A cysteine almost at the very start of the chain distinguishes this site on a bacterial abasic site processing protein, the target of a 65-residue minibinder. All structures and binding effects described here are predicted by computer, and none has been measured.

Target sequence: MCGRFALKNPKALKEAFNLADAPELKPRYNIAPTQDIAIIRFSPAGRRLSMAFWGLIPSWAKEGDKHYSTINARAETVDTKPAFRHPFKFHRCLIPTDGFYEWHEAGGIKRPHHISRQDGAPFAMAGLWDIWNGPEGEVLSCSIIVTEANQFMKRLHDRMPVILDAKDYDAWLDPENHDTASLKRLLAPAPEDLLTEWEVSRELNNPRHEGVGCALPEDR

Starting binder: QDFDDDEDFFAILLQALYTLSSIKGEKYIDDDEVITISKLRKLAKKFANKHFGGDWDKMMEFVLQ

Predicted starting complex, target first:
């Protein structure tokens, strides 16, 4: 499960993703499920950033089911699961981040680890979005696609987010690209040498904690 | 100790259960399936019973340390 991440330098997103507009986002160090998160989608005017509820609500959901737990979509079944098969074909997005968290057991205690690119630069997790027409209007929601961990991530956890290579962003974002077979091939684990990690404070466990201290290395 | 059905309560409960699943290494919630708030409450109660002796406040304190 990919259930926590950061966007510590949102000002870097415009250049990193060639966005049409500069984002007006505050730094976030402890982003949790059910919060609004940044997603990047195609538009005719260029790539655009929107805020989406993290917990995909399928367009067909009943009114009483608006509180779903679809924070991840498994790459292995994303093309067949009822909640995800339509979004996988038509409603893809990038979910920008500069680090995500996973818990690892050491000495009988699970501890959070920050995982990022070795250069600390932003990267894109593959995402899906949908619009649910609720009683109070439209709800834009999203899910992170997860895959089997590579050997680096298996030291910490058995799953990892799908991290897209920048060369693939256009094919992934193109709403007219319905070639789900070729799109599914993009959902592989990241290269073994892409990521680095360090342990962080267990204060991260509380989703209400925020600030640079959440992402700092913890010495034990 | 009784939880309300509003959106804030559902969000807090879901975040707590995902955090606890990570910390305890067990998955009571399938993170790619649709789930109702009624089912979510049953899973949270089951988690508290299994790991905290049914002490709901202890479970929430552990998550929020």
């Amino acid at each position: 499960m990919c259930g926590r991440f950061a966007l510590k330098n949102p000002k870097a997103l415009k250049e990193a993703f060639n966005l049409a507009d500069a984002p007006e986002l505050k730094p976030r160090y402890n982003i949790a499920p059910t919060q609004d998160i940044a997603i990047i989608r195609f538009s005719p005017a260029g790539r655009r950033l929107s805020m989406a509820f993290w917990g995909l609500i399928p367009s067909w959901a009943k009114e009483g089911d608006k509180h779903y737990s679809t924070i991840n979509a498994r790459a292995e079944t994303v093309d067949t699961k009822p909640a995800f098969r339509h979004p996988f074909k038509f409603h893809r997005c990038l979910i920008p981040t500069d680090g995500f968290y996973e818990w690892h057991e050491a000495g009988g205690i699970k501890r959070p680890h920050h995982i990022s690119r070795q250069d600390g630069a932003p990267f894109a997790m593959a995402g899906l979005w949908d619009i649910w027409n609720g009683p109070e209007g439209e709800v834009l929601s999203c899910s992170i696609i997860v895959t089997e961990a590579n050997q680096f991530m298996k030291r910490l956890h058995d799953r990892m987010p799908v991290i897209l290579d920048a060369k693939d962003y256009d094919a992934w974002l193109d709403p007219e690209n319905h070639d789900t077979a070729s799109l599914k091939r993009l959902l592989a684990p990241a290269p073994e040498d892409l990521l680095t990690e360090w342990e962080v404070s267990r204060e991260l466990n509380n989703p209400r904690h925020e600030g640079v201290g959440c992402a700092l290395p913890e010495d034990r | 100790q009784d939880f309300d059905d509003d959106e804030d309560f559902f969000a807090i409960l879901l975040q707590a259960l995902y955090t606890l699943s990570s910390i305890k290494g067990e998955k009571y919630i399938d993170d790619d399936e649709v789930i109702t708030i009624s089912k979510l409450r049953k899973l949270a109660k089951k988690f508290a019973n299994k790991h905290f002796g049914g002490d709901w406040d202890k479970m929430m304190e552990f998550v929020l340390q």

Each round tests swaps in the binder against the current lead, the best design up to that point.

## Round 1: positions 18 and 24

Problem: The starting design has no reliably modelled placement. What happens with Y to F at position 18 and K to R at position 24, both in its first helix?

Solution: Predicted affinity rises, and this becomes the current lead. F18 lies against target M1, P33, S69 and I71, while R24 finds no lasting partner. Dropping the hydroxyl plausibly suits this largely nonpolar patch, though neither swap is tested alone.

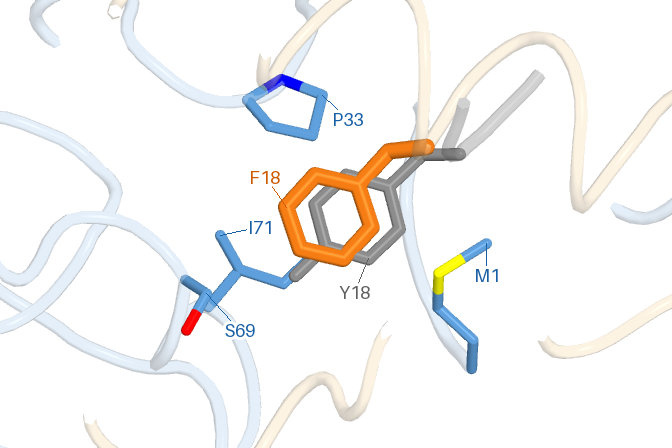
Y to F at position 18 near target M1, P33, S69 and I71, with the old side chain gray, the new one orange and target residues blue. Throughout, dashed lines are the polar contacts of just the one model drawn; only those that persist from model to model count as bonds in the text.

## Round 2: positions 25 and 31

Problem: In the binder's loop, G25 grazes target K110, and D31 touches target M1, I71 and N72. What follows G to E at position 25 and D to W at position 31?

Solution: Predicted affinity falls, so both are dropped. E25 forms a salt bridge with target K110 but approaches the like-charged E105. W31 keeps its backbone hydrogen bonds, while binder F18 loses target P33 and S69. Repulsion or bulk could be responsible.

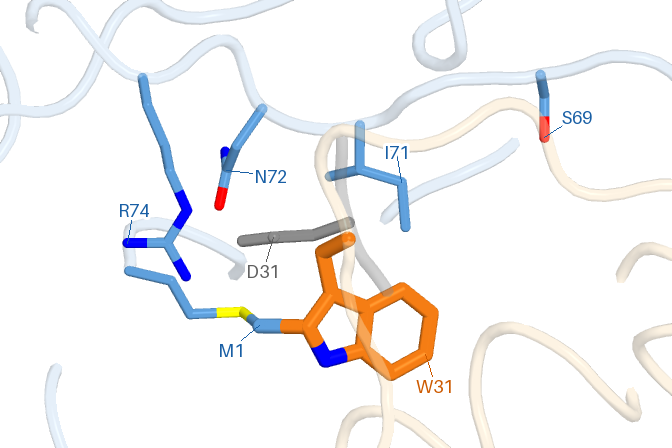
D to W at position 31, near target M1, I71, N72 and R74.

## Round 3: position 22

Problem: Binder S22, in the first helix, rests against target W103. How does S to D at position 22 fare?

Solution: Predicted affinity falls sharply, and the swap is discarded. The binder can no longer be placed reliably, perhaps because a charge is costly beside the tryptophan ring.

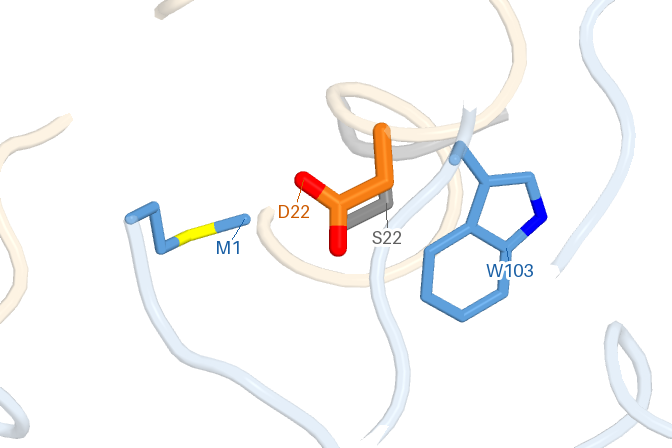
S to D at position 22, overlaid on the earlier pose near target M1 and W103.

## Round 4: positions 15 and 18

Problem: Binder Q15 hydrogen-bonds to target T34 and the P33 backbone, and F18 covers the patch around target I71. What about Q to I at position 15 with F to S at position 18?

Solution: A steep fall in predicted affinity rules out the pair. No dependable pose remains. Isoleucine's side chain cannot hydrogen-bond and serine covers little surface, so either could be the cause.

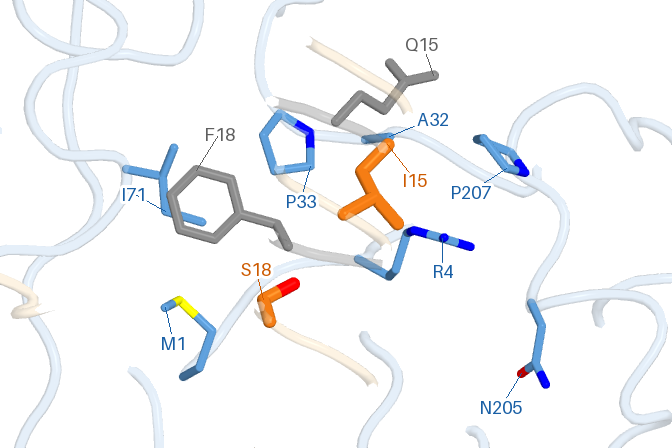
Q to I at position 15 and F to S at position 18, near target M1, P33, I71 and P207.

## Round 5: positions 18 and 27

Problem: Binder F18 contacts target M1, P33, S69 and I71, while loop residue K27 sits near the like-charged target R74. What comes of F to A at position 18 and K to A at position 27?

Solution: The current lead stays, as predicted affinity falls far and the placement becomes uncertain. Losing the ring may outweigh any relief from repulsion.

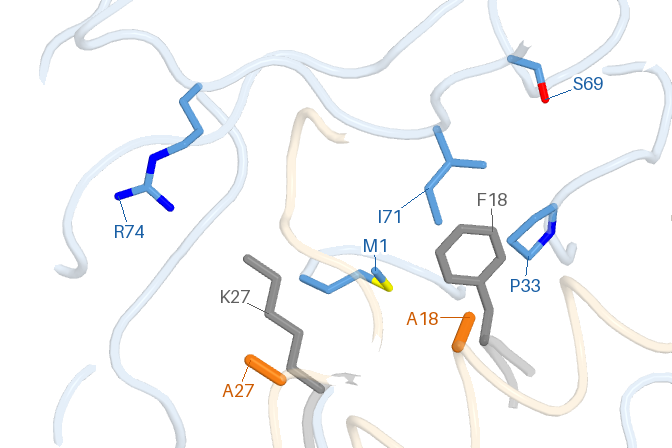
F to A at position 18 and K to A at position 27, near target M1, P33, I71 and R74.

## Round 6: positions 18 and 33

Problem: Binder F18 holds the same patch, and loop residue E33 forms a salt bridge with target K81. What do F to H at position 18 and E to Q at position 33 bring?

Solution: Predicted affinity falls, and neither is kept. The pose is again unresolved. Histidine may be too polar for the patch, although the removed charge could also matter.

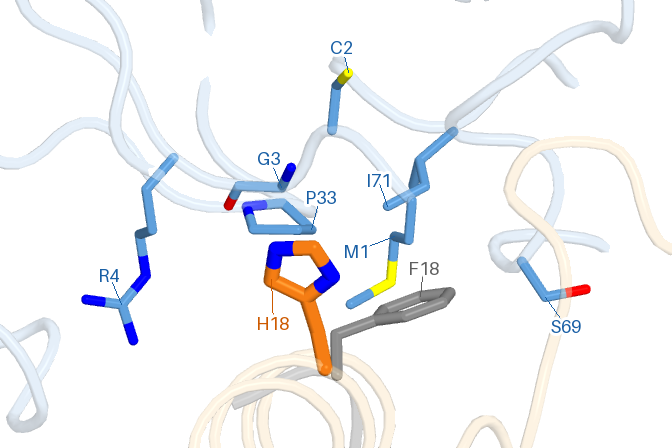
F to H at position 18, overlaid on the earlier pose near target M1, P33, S69 and I71.

## Round 7: positions 7 and 11

Problem: Early in the first helix, E7 pairs with target K66 and A11 touches target T34. What is the effect of E to D at position 7 and A to K at position 11?

Solution: Both join the current lead, because predicted affinity rises. D7 keeps the salt bridge and adds a hydrogen bond to target Y68, while K11 lies along target T34 and F53. The shorter acid, the longer lysine or both may improve the fit.

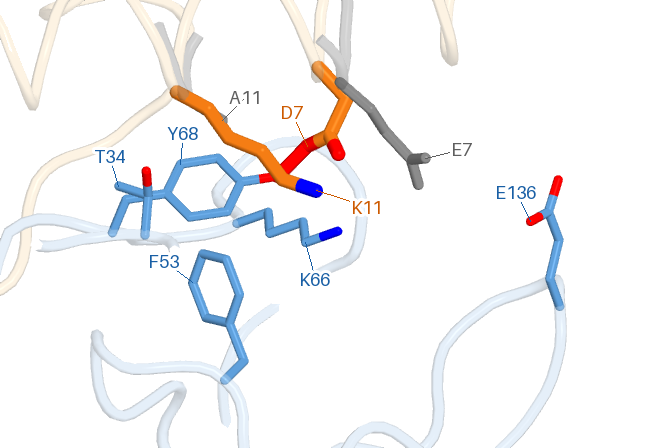
E to D at position 7 and A to K at position 11, near target T34, F53, K66 and Y68.

## Round 8: position 22

Problem: Binder S22 still meets target W103. How does S to D at position 22 do in this background?

Solution: Predicted affinity falls, and serine stays. D22 touches W103 but sits close to target E102, suggesting that repulsion between acids contributes to both results at this position.

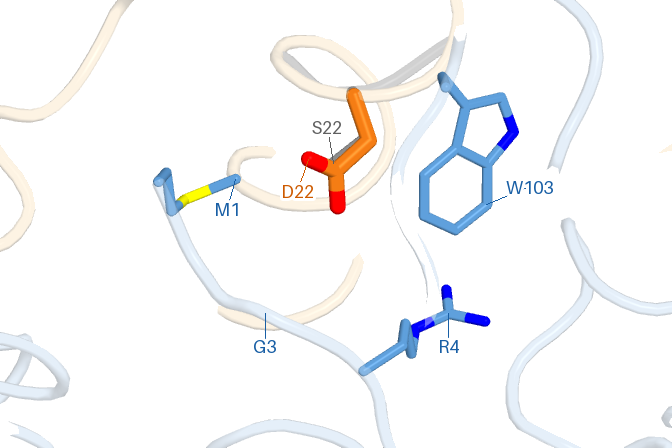
S to D at position 22, near target M1, G3, R4 and W103.

## Round 9: positions 24 and 35

Problem: Binder R24 only brushes target K110, while loop residue I35 contacts target H67 and S69. What happens with R to F at position 24 and I to F at position 35?

Solution: Predicted affinity rises, and both are carried forward. The binder shifts: F35 lies on target I71 and bonds backbone to backbone with target S69, and binder D7 trades its hydrogen bond from target Y68 to H67. F24 has no consistent contact, so F35 seems the likelier contributor, though it is not isolated.

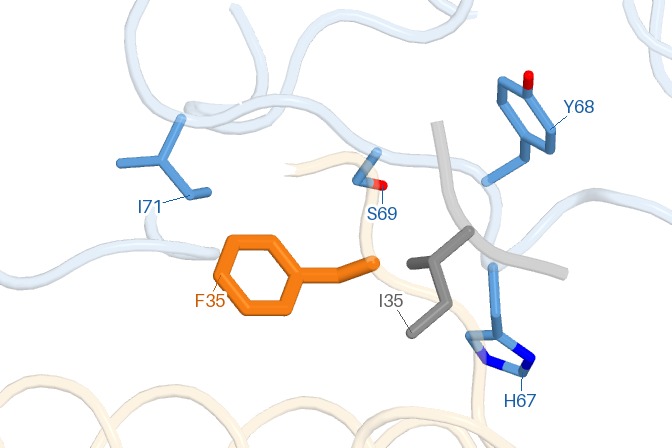
I to F at position 35, near target H67, Y68, S69 and I71.

## Round 10: positions 15 and 29

Problem: Binder Q15 bonds to target P33 and T34, and loop residue I29 leans on target M1. What follows Q to A at position 15 and I to D at position 29?

Solution: Predicted affinity falls heavily, leaving the current lead unchanged. No trustworthy pose emerges. The pair removes hydrogen bonding and a nonpolar contact, and either loss might explain it.

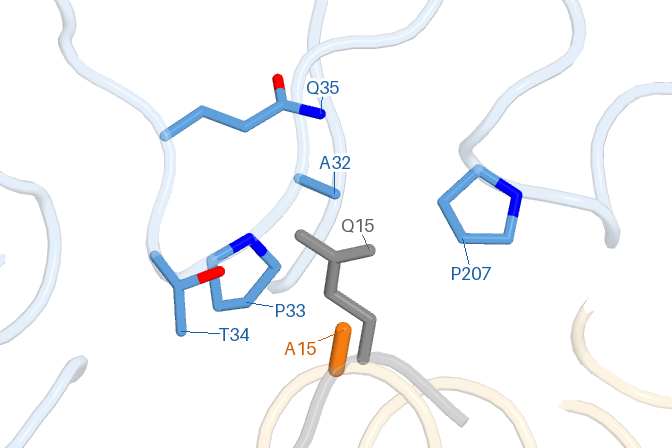
Q to A at position 15, near target A32, P33, T34 and P207.

## Round 11: position 33

Problem: Binder E33 now only skims target S69, T70 and I71. What does E to A at position 33 do?

Solution: Predicted affinity holds about level, and the swap is not adopted. A33 is similarly peripheral, so this side chain probably contributes little in the present pose.

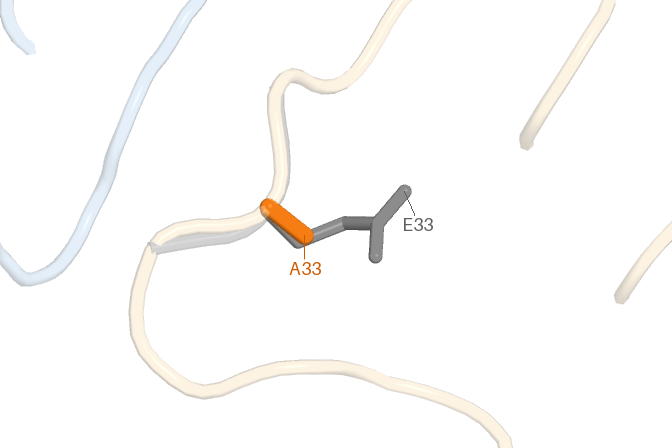
E to A at position 33, with no target residue close enough to draw.

## Round 12: position 31

Problem: Binder D31 now forms salt bridges with target R74 and R159 and hydrogen-bonds to the target's M1 backbone. How does D to N at position 31 compare?

Solution: The fall in predicted affinity is large, so aspartate remains. N31 bonds to target N72 but loses both arginines. Since the two side chains are similar in size, negative charge appears to be what counts.

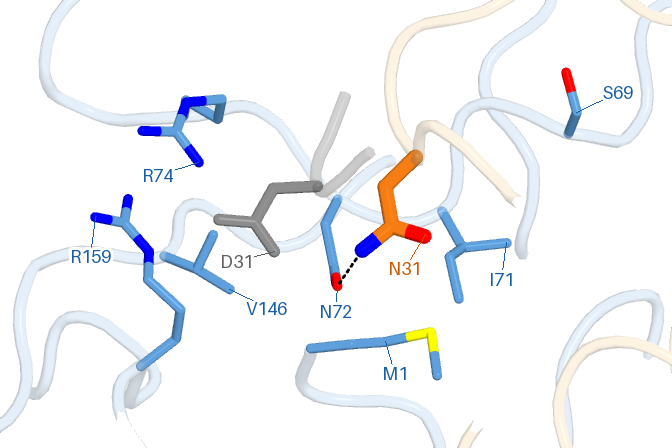
D to N at position 31, near target M1, N72, R74 and R159.

## Round 13: position 14

Problem: Binder L14, in the first helix, nestles against target P33, T34 and I71. What about L to K at position 14?

Solution: Predicted affinity falls markedly, and leucine is retained. K14 hydrogen-bonds to target S69 and the H67 backbone but leaves P33 and I71. Those polar bonds apparently cannot repay the lost nonpolar contact.

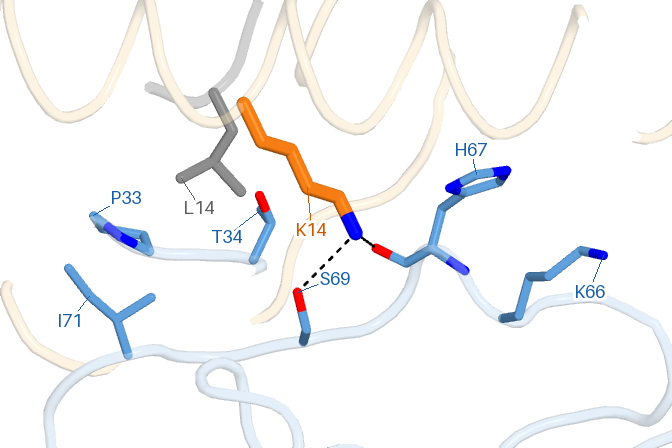
L to K at position 14, near target P33, T34, H67, S69 and I71.

## Round 14: position 21

Problem: Binder S21, in the first helix, makes glancing contact with target M1. What comes of S to K at position 21?

Solution: Predicted affinity is essentially unchanged, as is the current lead. K21 reaches M1, but binder I29 loses that contact and D31 loses its hydrogen bond there, so gains and losses may cancel.

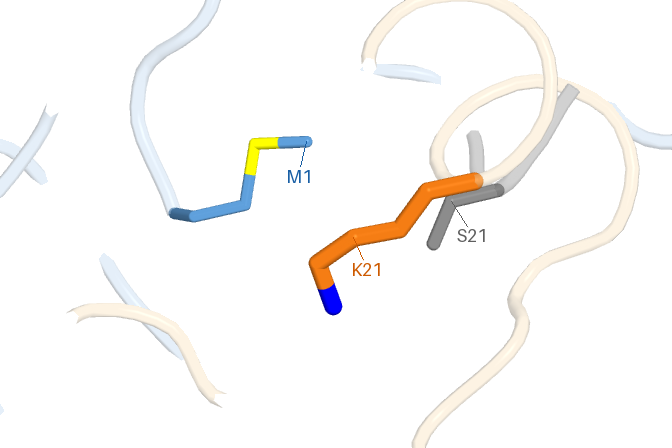
S to K at position 21, near target M1.

## Round 15: positions 15 and 21

Problem: Binder Q15 touches target A32 and P207 besides bonding to P33 and T34, while S21 hardly reaches target M1. What do Q to N at position 15 and S to Y at position 21 bring?

Solution: Predicted affinity falls, and the pair is set aside. N15 keeps both hydrogen bonds but loses A32, and Y21 finds no regular partner. The shorter amide may fit less snugly, but the contacts do not settle the cause.

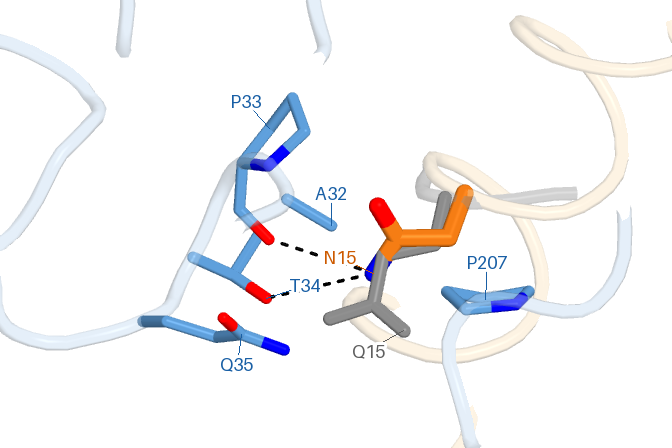
Q to N at position 15, near target A32, P33, T34 and P207.

## Round 16: position 64

Problem: Binder L64, in the third helix, makes a backbone hydrogen bond to target N206. What is the effect of L to F at position 64?

Solution: Predicted affinity rises, making this the current lead. F64 keeps the bond and also lies against target P207 and R208. A flat ring probably covers the proline and arginine better than leucine can.

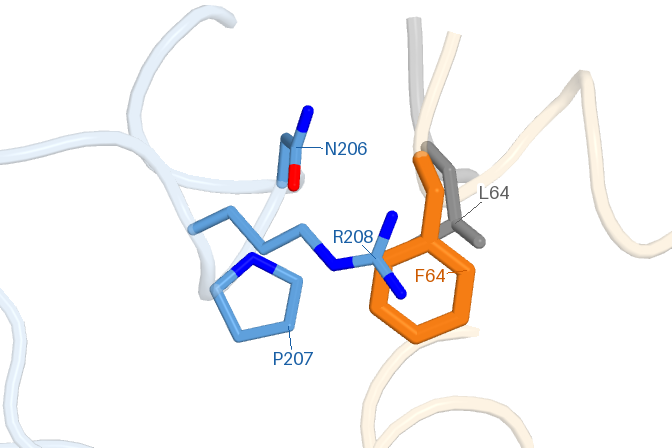
L to F at position 64, near target N206, P207 and R208.

## What this target wants

The best design overall carries D7, K11, F18, F24, F35 and F64. Its predicted affinity is far above the start's, and its interface is modelled with confidence.

Final binder: QDFDDDDDFFKILLQALFTLSSIFGEKYIDDDEVFTISKLRKLAKKFANKHFGGDWDKMMEFVFQ

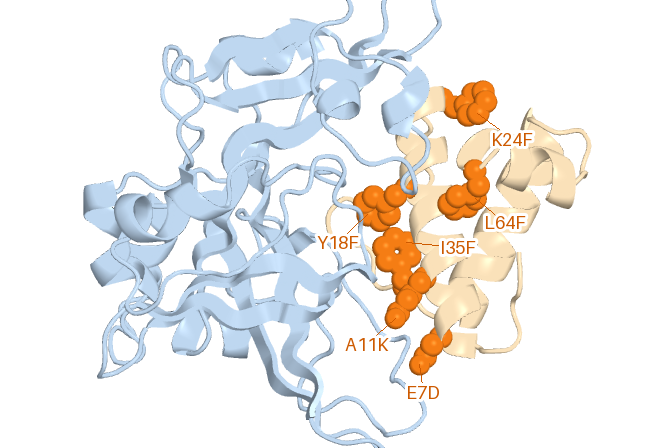
The whole final complex, with the target pale blue, the binder pale orange and side chains that differ from the start as orange spheres.

The predictions favor nonpolar binder side chains, L14, F18 and F35, around target I71, with the first two also covering target P33. They favor an acid at binder position 31 facing target R74 and R159, and a ring at position 64 against target P207 and R208. Around these, binder Q15 hydrogen-bonds to target P33 and T34, D7 pairs with target K66, and a small, neutral S22 meets target W103. Support for binder positions 14, 22, 31 and 64 comes from single swaps, while that for 7, 15, 18 and 35 comes only from pairs.

Binder positions 21 and 33 tolerate the single swaps tried. The predictions argue against lysine at 14, an acid at 22 and loss of the charge at 31, and, less directly, against small or polar residues at 18 and replacing glutamine at 15.